Q: The target is PqqD, the pyrroloquinoline quinone biosynthesis peptide chaperone from Pseudomonadota.

Target sequence: MKNTSVTLHSVPRLKPHMRLRLDKVRNVWSIQAPEKMFVLDAPSHAIASRCTGETTVERIVEELHSIFSGADRDTIAEDVISQLQDFVDKGVVEI

Starting nanobody, numbered sequentially along the chain: QVQLVESGGGLVQPGRSLRLSCAASGYTIKNKYSAWYRQAPGKQRELVASIALFGYIEYADSVKGRFTISRDNGKNTVYLQMNSLKPEDTAVYYCNVGIFEYWGQGTQVTVSS

This is the structural model for those sequences.
């Protein structure tokens, strides 16, 4: 199956040749691919920076809940899974 | 295909309010970045307000306390409530979803005596 569903047990990692890059002109983070870039807002950057292949989605949710304390944990979990699924579908992240 | 339809712009006197709407089709705004940008003649497009994952909201300093971004996931619509409007708020306001990914055609807001 070419698209695998993201779960709390998944351990996401940026695919090879993907790099996090700060665009100093716009002052925004992006994921730099060889021929395009994917611009990130603050929560998406926080997710992408934790896609190291060493951290489960559940652990990412816990860390982001402590940082983005205005949202409840279930909201953060749903949003993290949804965003990671989008990254997987776009070929940016592997699980 | 993704379409964004802005509405709610117009000509108003200083101190009045407007509410902009951005209805999305072909793109689900729940759990996604949505924003309002504005561009005055001869100026660069600037962020006004954004609402993102986790309900994370940012405002430009010039509009804090006066403008409120919100979204209605059931109507797939993003709103910008603009109170206490000033002449310097005059601009074309653009809806953006997917952070720089999809843009509306823009709606003119003019604040003038």
């Amino acid at each position: 199956m070419k698209n695998t569903s993201v779960t709390l047990h998944s351990v996401p990692r940026l695919k090879p040749h993907m790099r996090l890059r700060l665009d100093k002109v716009r002052n925004v983070w992006s994921i730099q691919a060889p021929e395009k870039m994917f611009v990130l807002d603050a929560p998406s950057h926080a997710i992408a920076s934790r896609c190291t292949g060493e951290t489960t989605v559940e652990r990412i949710v816990e860390e982001l809940h402590s940082i983005f304390s205005g949202a409840d944990r279930d909201t953060i979990a749903e949003d993290v899974i949804s965003q990671l699924q989008d990254f997987v579908d776009k070929g940016v992240v592997e699980i | 295909q993704v379409q964004l339809v802005e509405s709610g712009g117009g000509l108003v006197q200083p101190g009045r309010s407007l509410r902009l709407s951005c209805a999305a089709s072909g793109y689900t705004i729940k759990n996604k970045y949505s924003a309002w940008y504005r561009q005055a003649p001869g100026k660069q497009r600037e962020l006004v307000a954004s609402i993102a994952l986790f309900g994370y909201i940012e405002y430009a300093d010039s509009v804090k306390g006066r403008f409120t971004i919100s979204r209605d996931n059931g109507k797939n619509t993003v709103y910008l409530q603009m109170n206490s409007l000033k002449p310097e708020d005059t601009a074309v306001y653009y809806c953006n979803v997917g952070i720089f990914e999809y843009w509306g055609q823009g709606t003119q807001v003019t604040v003038s005596s």

A: All structures and outcomes here come from computation, not from laboratory measurement.

Q: What does the first candidate, N31K/L53W, do?

A: Predicted affinity falls sharply. In CDR1, K31 turns a simple contact with target D79 into a salt bridge. In CDR2, W53 keeps leucine's neighbors, reaches target I47 and hydrogen-bonds to D41 and S44. However, binder F54 loses its hold on target V80 and its backbone hydrogen bond to D79, and binder K30 loses its salt bridge to E78. The bulky indole may unseat the loop, though neither swap is isolated.

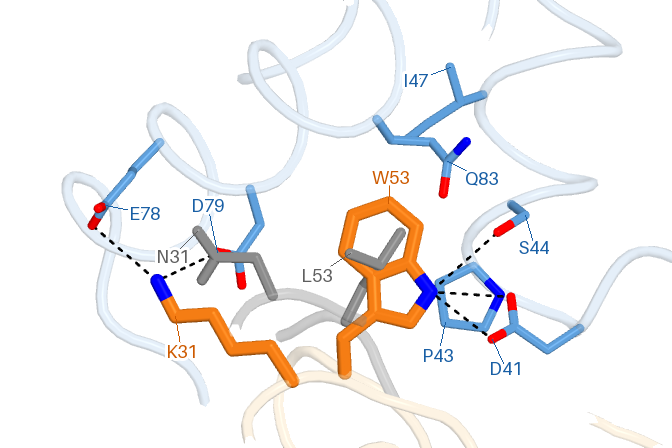
L53W and N31K near target D41, S44 and D79, with old side chains gray, new ones orange and target residues blue. In every panel, a dashed line is a polar contact in that particular model; the text follows the consensus of the predictions, so the two can differ.

Q: What about A52L, in CDR2?

A: It is predicted to bind better and becomes the working design. Alanine touched target P43, whereas leucine reaches D41. Binder L53 gains a backbone hydrogen bond to D41, and binder N31 a hydrogen bond to D79. The larger side chain may settle the loop, outweighing the loss of binder K30's salt bridge.

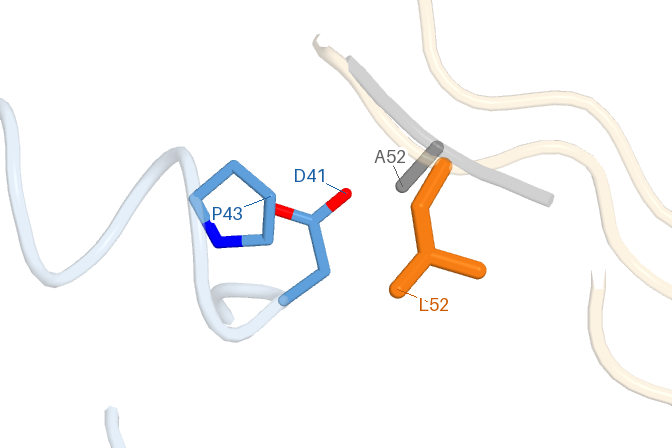
A52L beside target D41 and P43.

Q: And F54Y, in the same loop?

A: Predicted affinity falls steeply. Phenylalanine sits among target P43, I47, L64, F68, I76, D79 and V80, a mostly hydrophobic pocket. Tyrosine hydrogen-bonds to the P43 backbone but loses L64. The pocket probably accommodates the extra hydroxyl poorly.

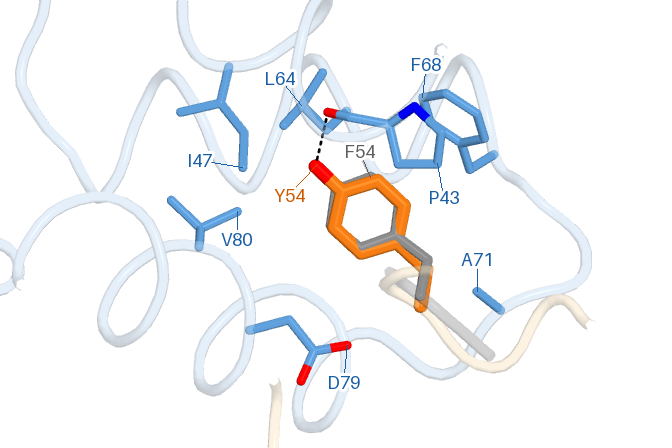
F54Y among target P43, I47, L64, F68 and V80.

Q: How does K32G fare in CDR1?

A: Predicted affinity is about the same, so the swap is not kept. Lysine only grazed target S82, leaving little for glycine to lose.

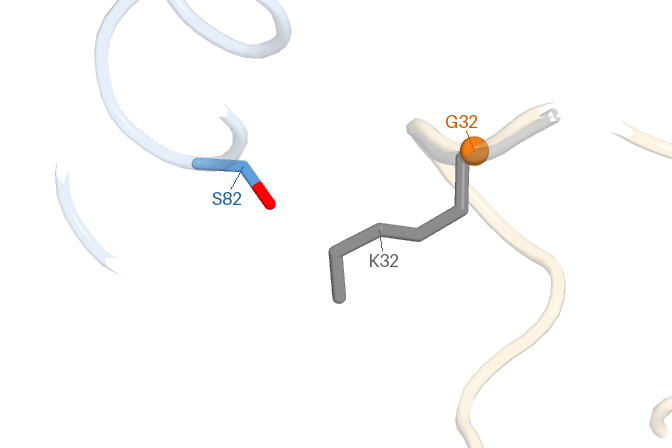
K32G near target S82.

Q: Does Y56F, in CDR2, change anything?

A: Predicted affinity holds steady, and the working design keeps tyrosine. Both rings lie against target F68, and phenylalanine also touches A71. The hydroxyl seems dispensable.

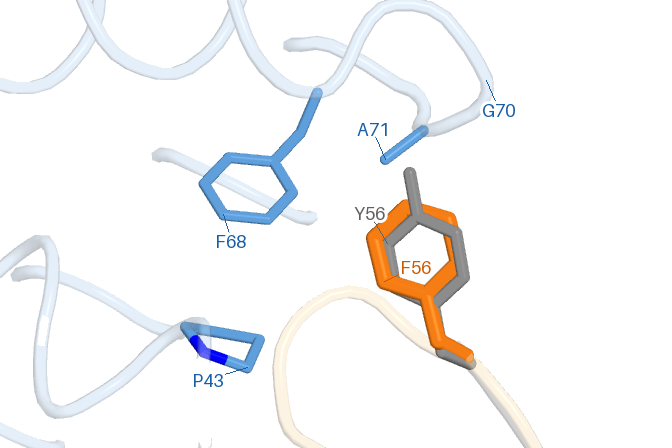
Y56F beside target F68 and A71.

Q: What happens with F54S/Y56R?

A: This candidate is predicted to bind far worse. It has no reliable modelled placement, so its contacts are unknown. Both rings that met target F68 are gone, and serine is presumably too small and polar for the pocket F54 filled.

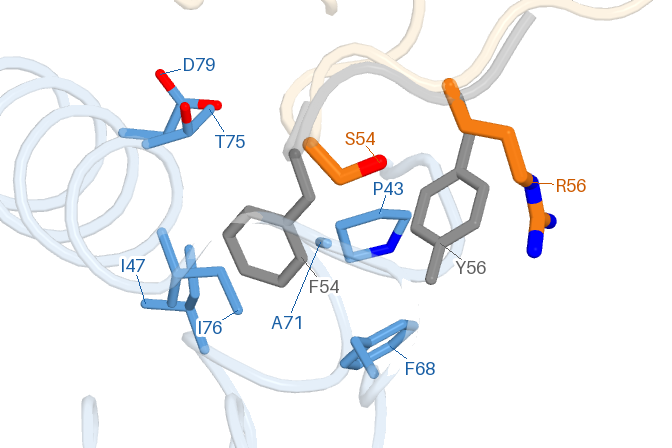
F54S and Y56R laid onto the earlier pose, near target P43, F68 and I76.

Q: And K30V/I99W/E101W, spanning CDR1 and CDR3?

A: Predicted affinity falls. Binder position 30 is peripheral with either residue. W99 gives up target V39 and D41 for S44 and Q83. W101 rests against target K36, F38 and K90, but cannot make glutamate's salt bridge to K90. The new contacts bring no net benefit, and no single swap can be blamed.

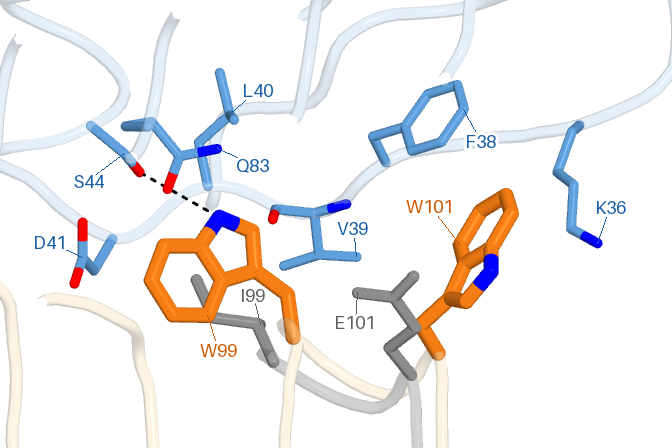
I99W and E101W near target K36, F38, S44 and Q83.

Q: What does N31H/E101G do?

A: Predicted affinity rises, and both swaps join the working design. H31 keeps asparagine's contact with target E78 and hydrogen bond to D79, and adds S82. G101 gives up the salt bridge to target K90 but removes a negative charge close to D86. That aspartate now takes a salt bridge from binder K32 and a hydrogen bond from binder Y27. Relieved repulsion may help, though the histidine could matter as much.

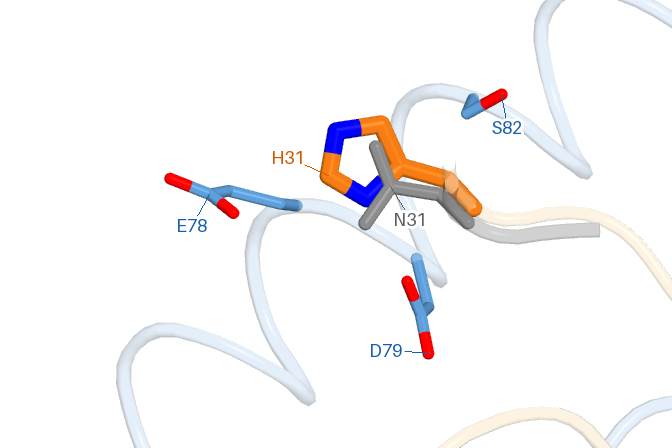
N31H beside target E78, D79 and S82.

Q: How about K30R/Y56I?

A: Predicted affinity is essentially unchanged, so the working design stands. R30 only brushes target S82, as lysine did. I56 keeps target F68 but loses A71, suggesting this position needs no aromatic ring.

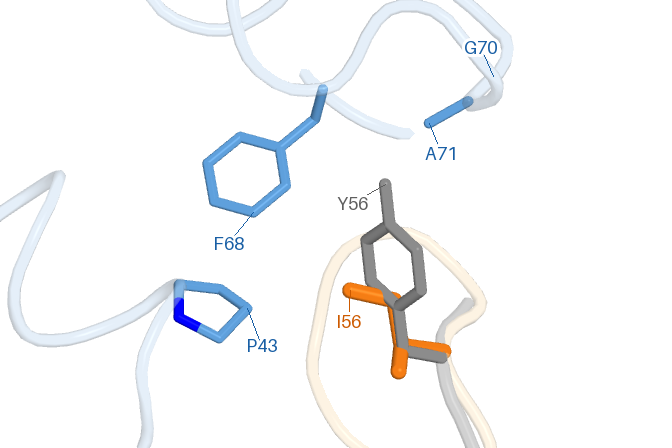
Y56I near target F68 and A71.

Q: What comes of Y27Q/H31K/F54Q?

A: It is predicted to bind much worse, with no dependable pose. The swaps remove side chains that hydrogen-bonded to target D86 and D79, along with the ring in the hydrophobic pocket. Polar Q54 is a plausible culprit, since even tyrosine fared badly there, but the others may contribute.

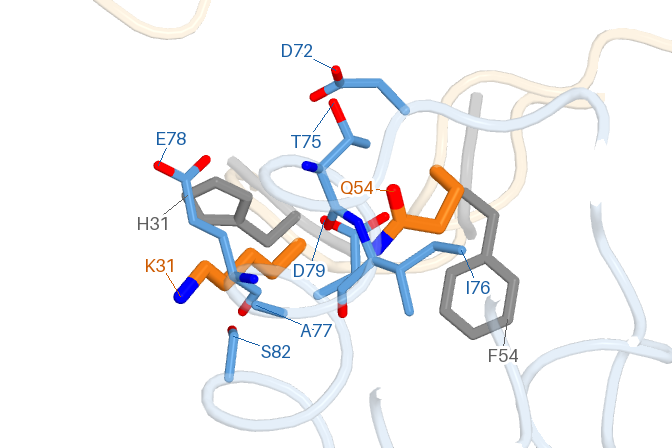
F54Q and H31K laid onto the earlier pose, near target I76, E78 and D79.

Q: And Y33R, in CDR1?

A: Predicted affinity stays level, and the working design is unchanged. Tyrosine leaned on target D41, while arginine forms a salt bridge with it. Binder F100 gains target V92, but binder L53 loses its backbone hydrogen bond to D41, so the effects may cancel.

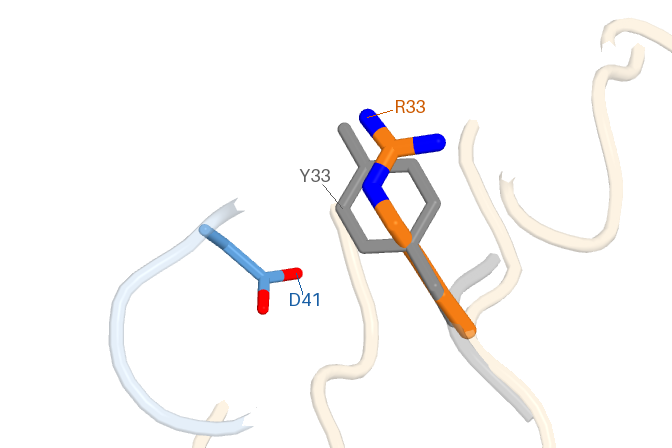
Y33R beside target D41.

Q: What about Y56W/F100H/Y102F?

A: There is a large fall in predicted affinity. W56 still meets target F68 but not A71. In CDR3, F100 nestled among target F38, D86, F87 and K90, whereas H100 touches only V39. F102 lacks the hydroxyl that hydrogen-bonded to K90. Binder I99 also leaves target F87, and binder K32 loses its salt bridge. Loosening of CDR3 is a likely cause, though the swaps cannot be separated.

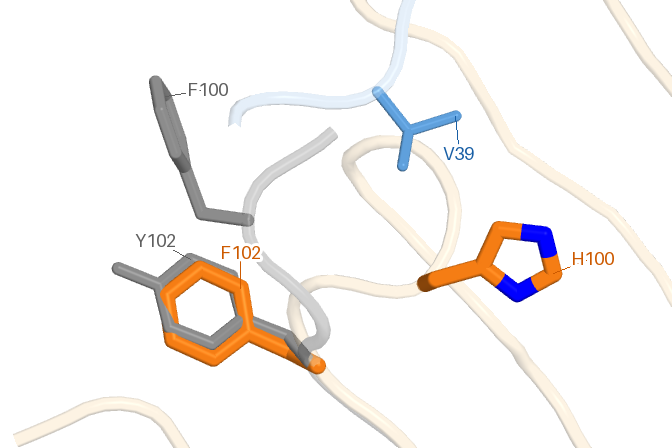
F100H and Y102F near target V39, with the old binder laid onto the new pose.

Q: How does Y33Q/Y56S compare?

A: The candidate is predicted to bind worse. Q33 only skims target D41 and S44, and S56 loses tyrosine's contacts with F68 and A71. Binder K32's salt bridge to D86 also goes. Uncovering F68 may be part of the cost.

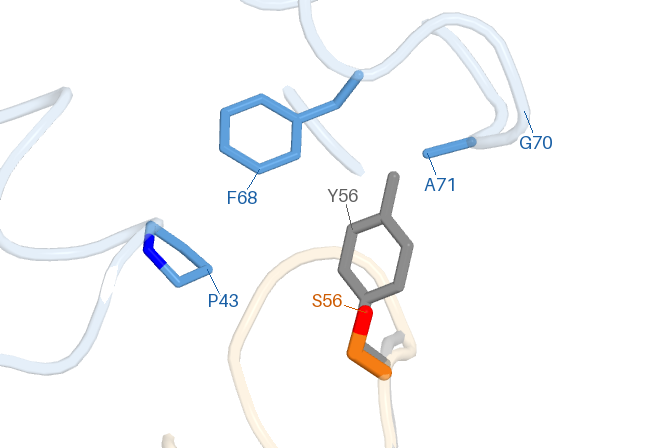
Y56S near target F68 and A71.

Q: And L52A/L53P?

A: Predicted affinity falls a long way. A52 still touches target D41 and P43, but P53 loses Q83 and the backbone hydrogen bond to D41. Proline has no amide hydrogen and may distort CDR2. Other candidates lose that bond harmlessly, so loop shape and the undoing of A52L seem likelier explanations.

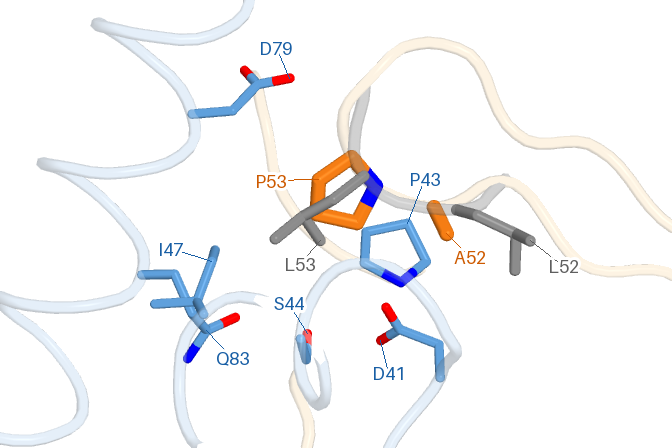
L53P and L52A near target D41, P43 and Q83.

Q: What does L52I/G55T do?

A: It is predicted to bind far worse, and its position on the target is too uncertain for contacts to explain why. L52 lay against target D41 and P43, while G55 passed lightly by T75 and D79. Both replacements branch close to the backbone, which could strain CDR2, especially if the turn needs glycine.

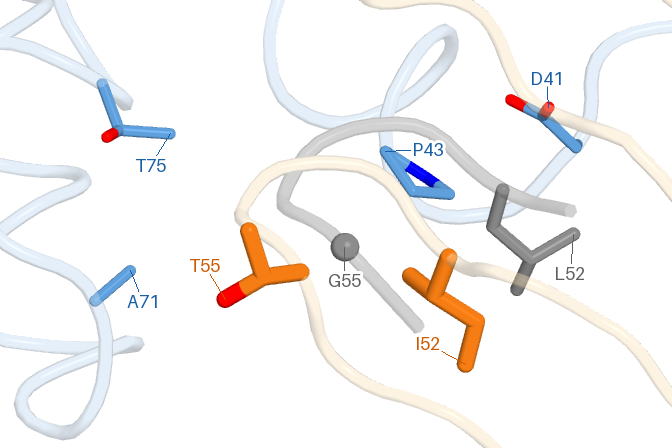
L52I and G55T laid onto the earlier pose, near target D41, P43 and T75.

Q: And K30R/Y33R/Y56I?

A: Predicted affinity rises, making this the working design. R33 again forms a salt bridge with target D41, I56 trades A71 for P43 while keeping F68, and R30 remains peripheral. Neither Y33R nor K30R/Y56I helped separately, so the gain appears to need the combination. The contacts do not fully explain it.

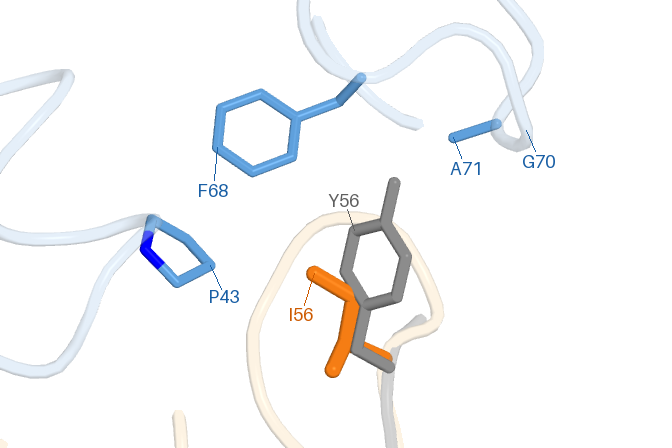
Y56I beside target P43 and F68.

Q: Which design is best overall?

A: The one carrying K30R/N31H/Y33R/A52L/Y56I/E101G. It is predicted to bind far better than the start, with a confidently modelled interface.

Final sequence: QVQLVESGGGLVQPGRSLRLSCAASGYTIRHKRSAWYRQAPGKQRELVASILLFGIIEYADSVKGRFTISRDNGKNTVYLQMNSLKPEDTAVYYCNVGIFGYWGQGTQVTVSS

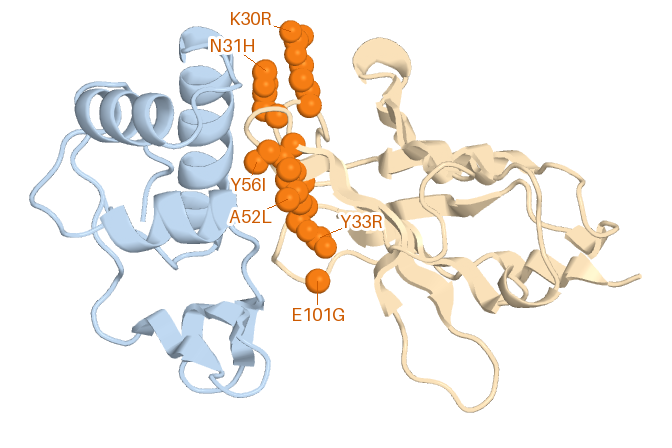
The final complex, with the target pale blue, the binder pale orange and the changed side chains as orange spheres.

Q: What does this target want from a binder?

A: The predictions favor a hydrophobic CDR2 centered on phenylalanine at binder position 54, filling the pocket around target I47, L64, F68 and V80. Around it, they favor leucines at 52 and 53, glycine at 55, and an aromatic or isoleucine at 56 to cover F68. In CDR3, the favored arrangement has binder I99 and F100 against target F87, with Y102 hydrogen-bonding to K90.

The target's acidic residues suit hydrogen-bond donors and positive charges from CDR1: H31 for D79, Y27 and K32 for D86, and R33 for D41, though R33 helps only in combination.

The predictions argue most clearly against a polar side chain at binder position 54, even tyrosine. From combined swaps, they also caution against tryptophan or proline at 53, serine at 56, branching near the backbone at 52 and 55, tryptophans or histidine in CDR3, and an acid next to target D86.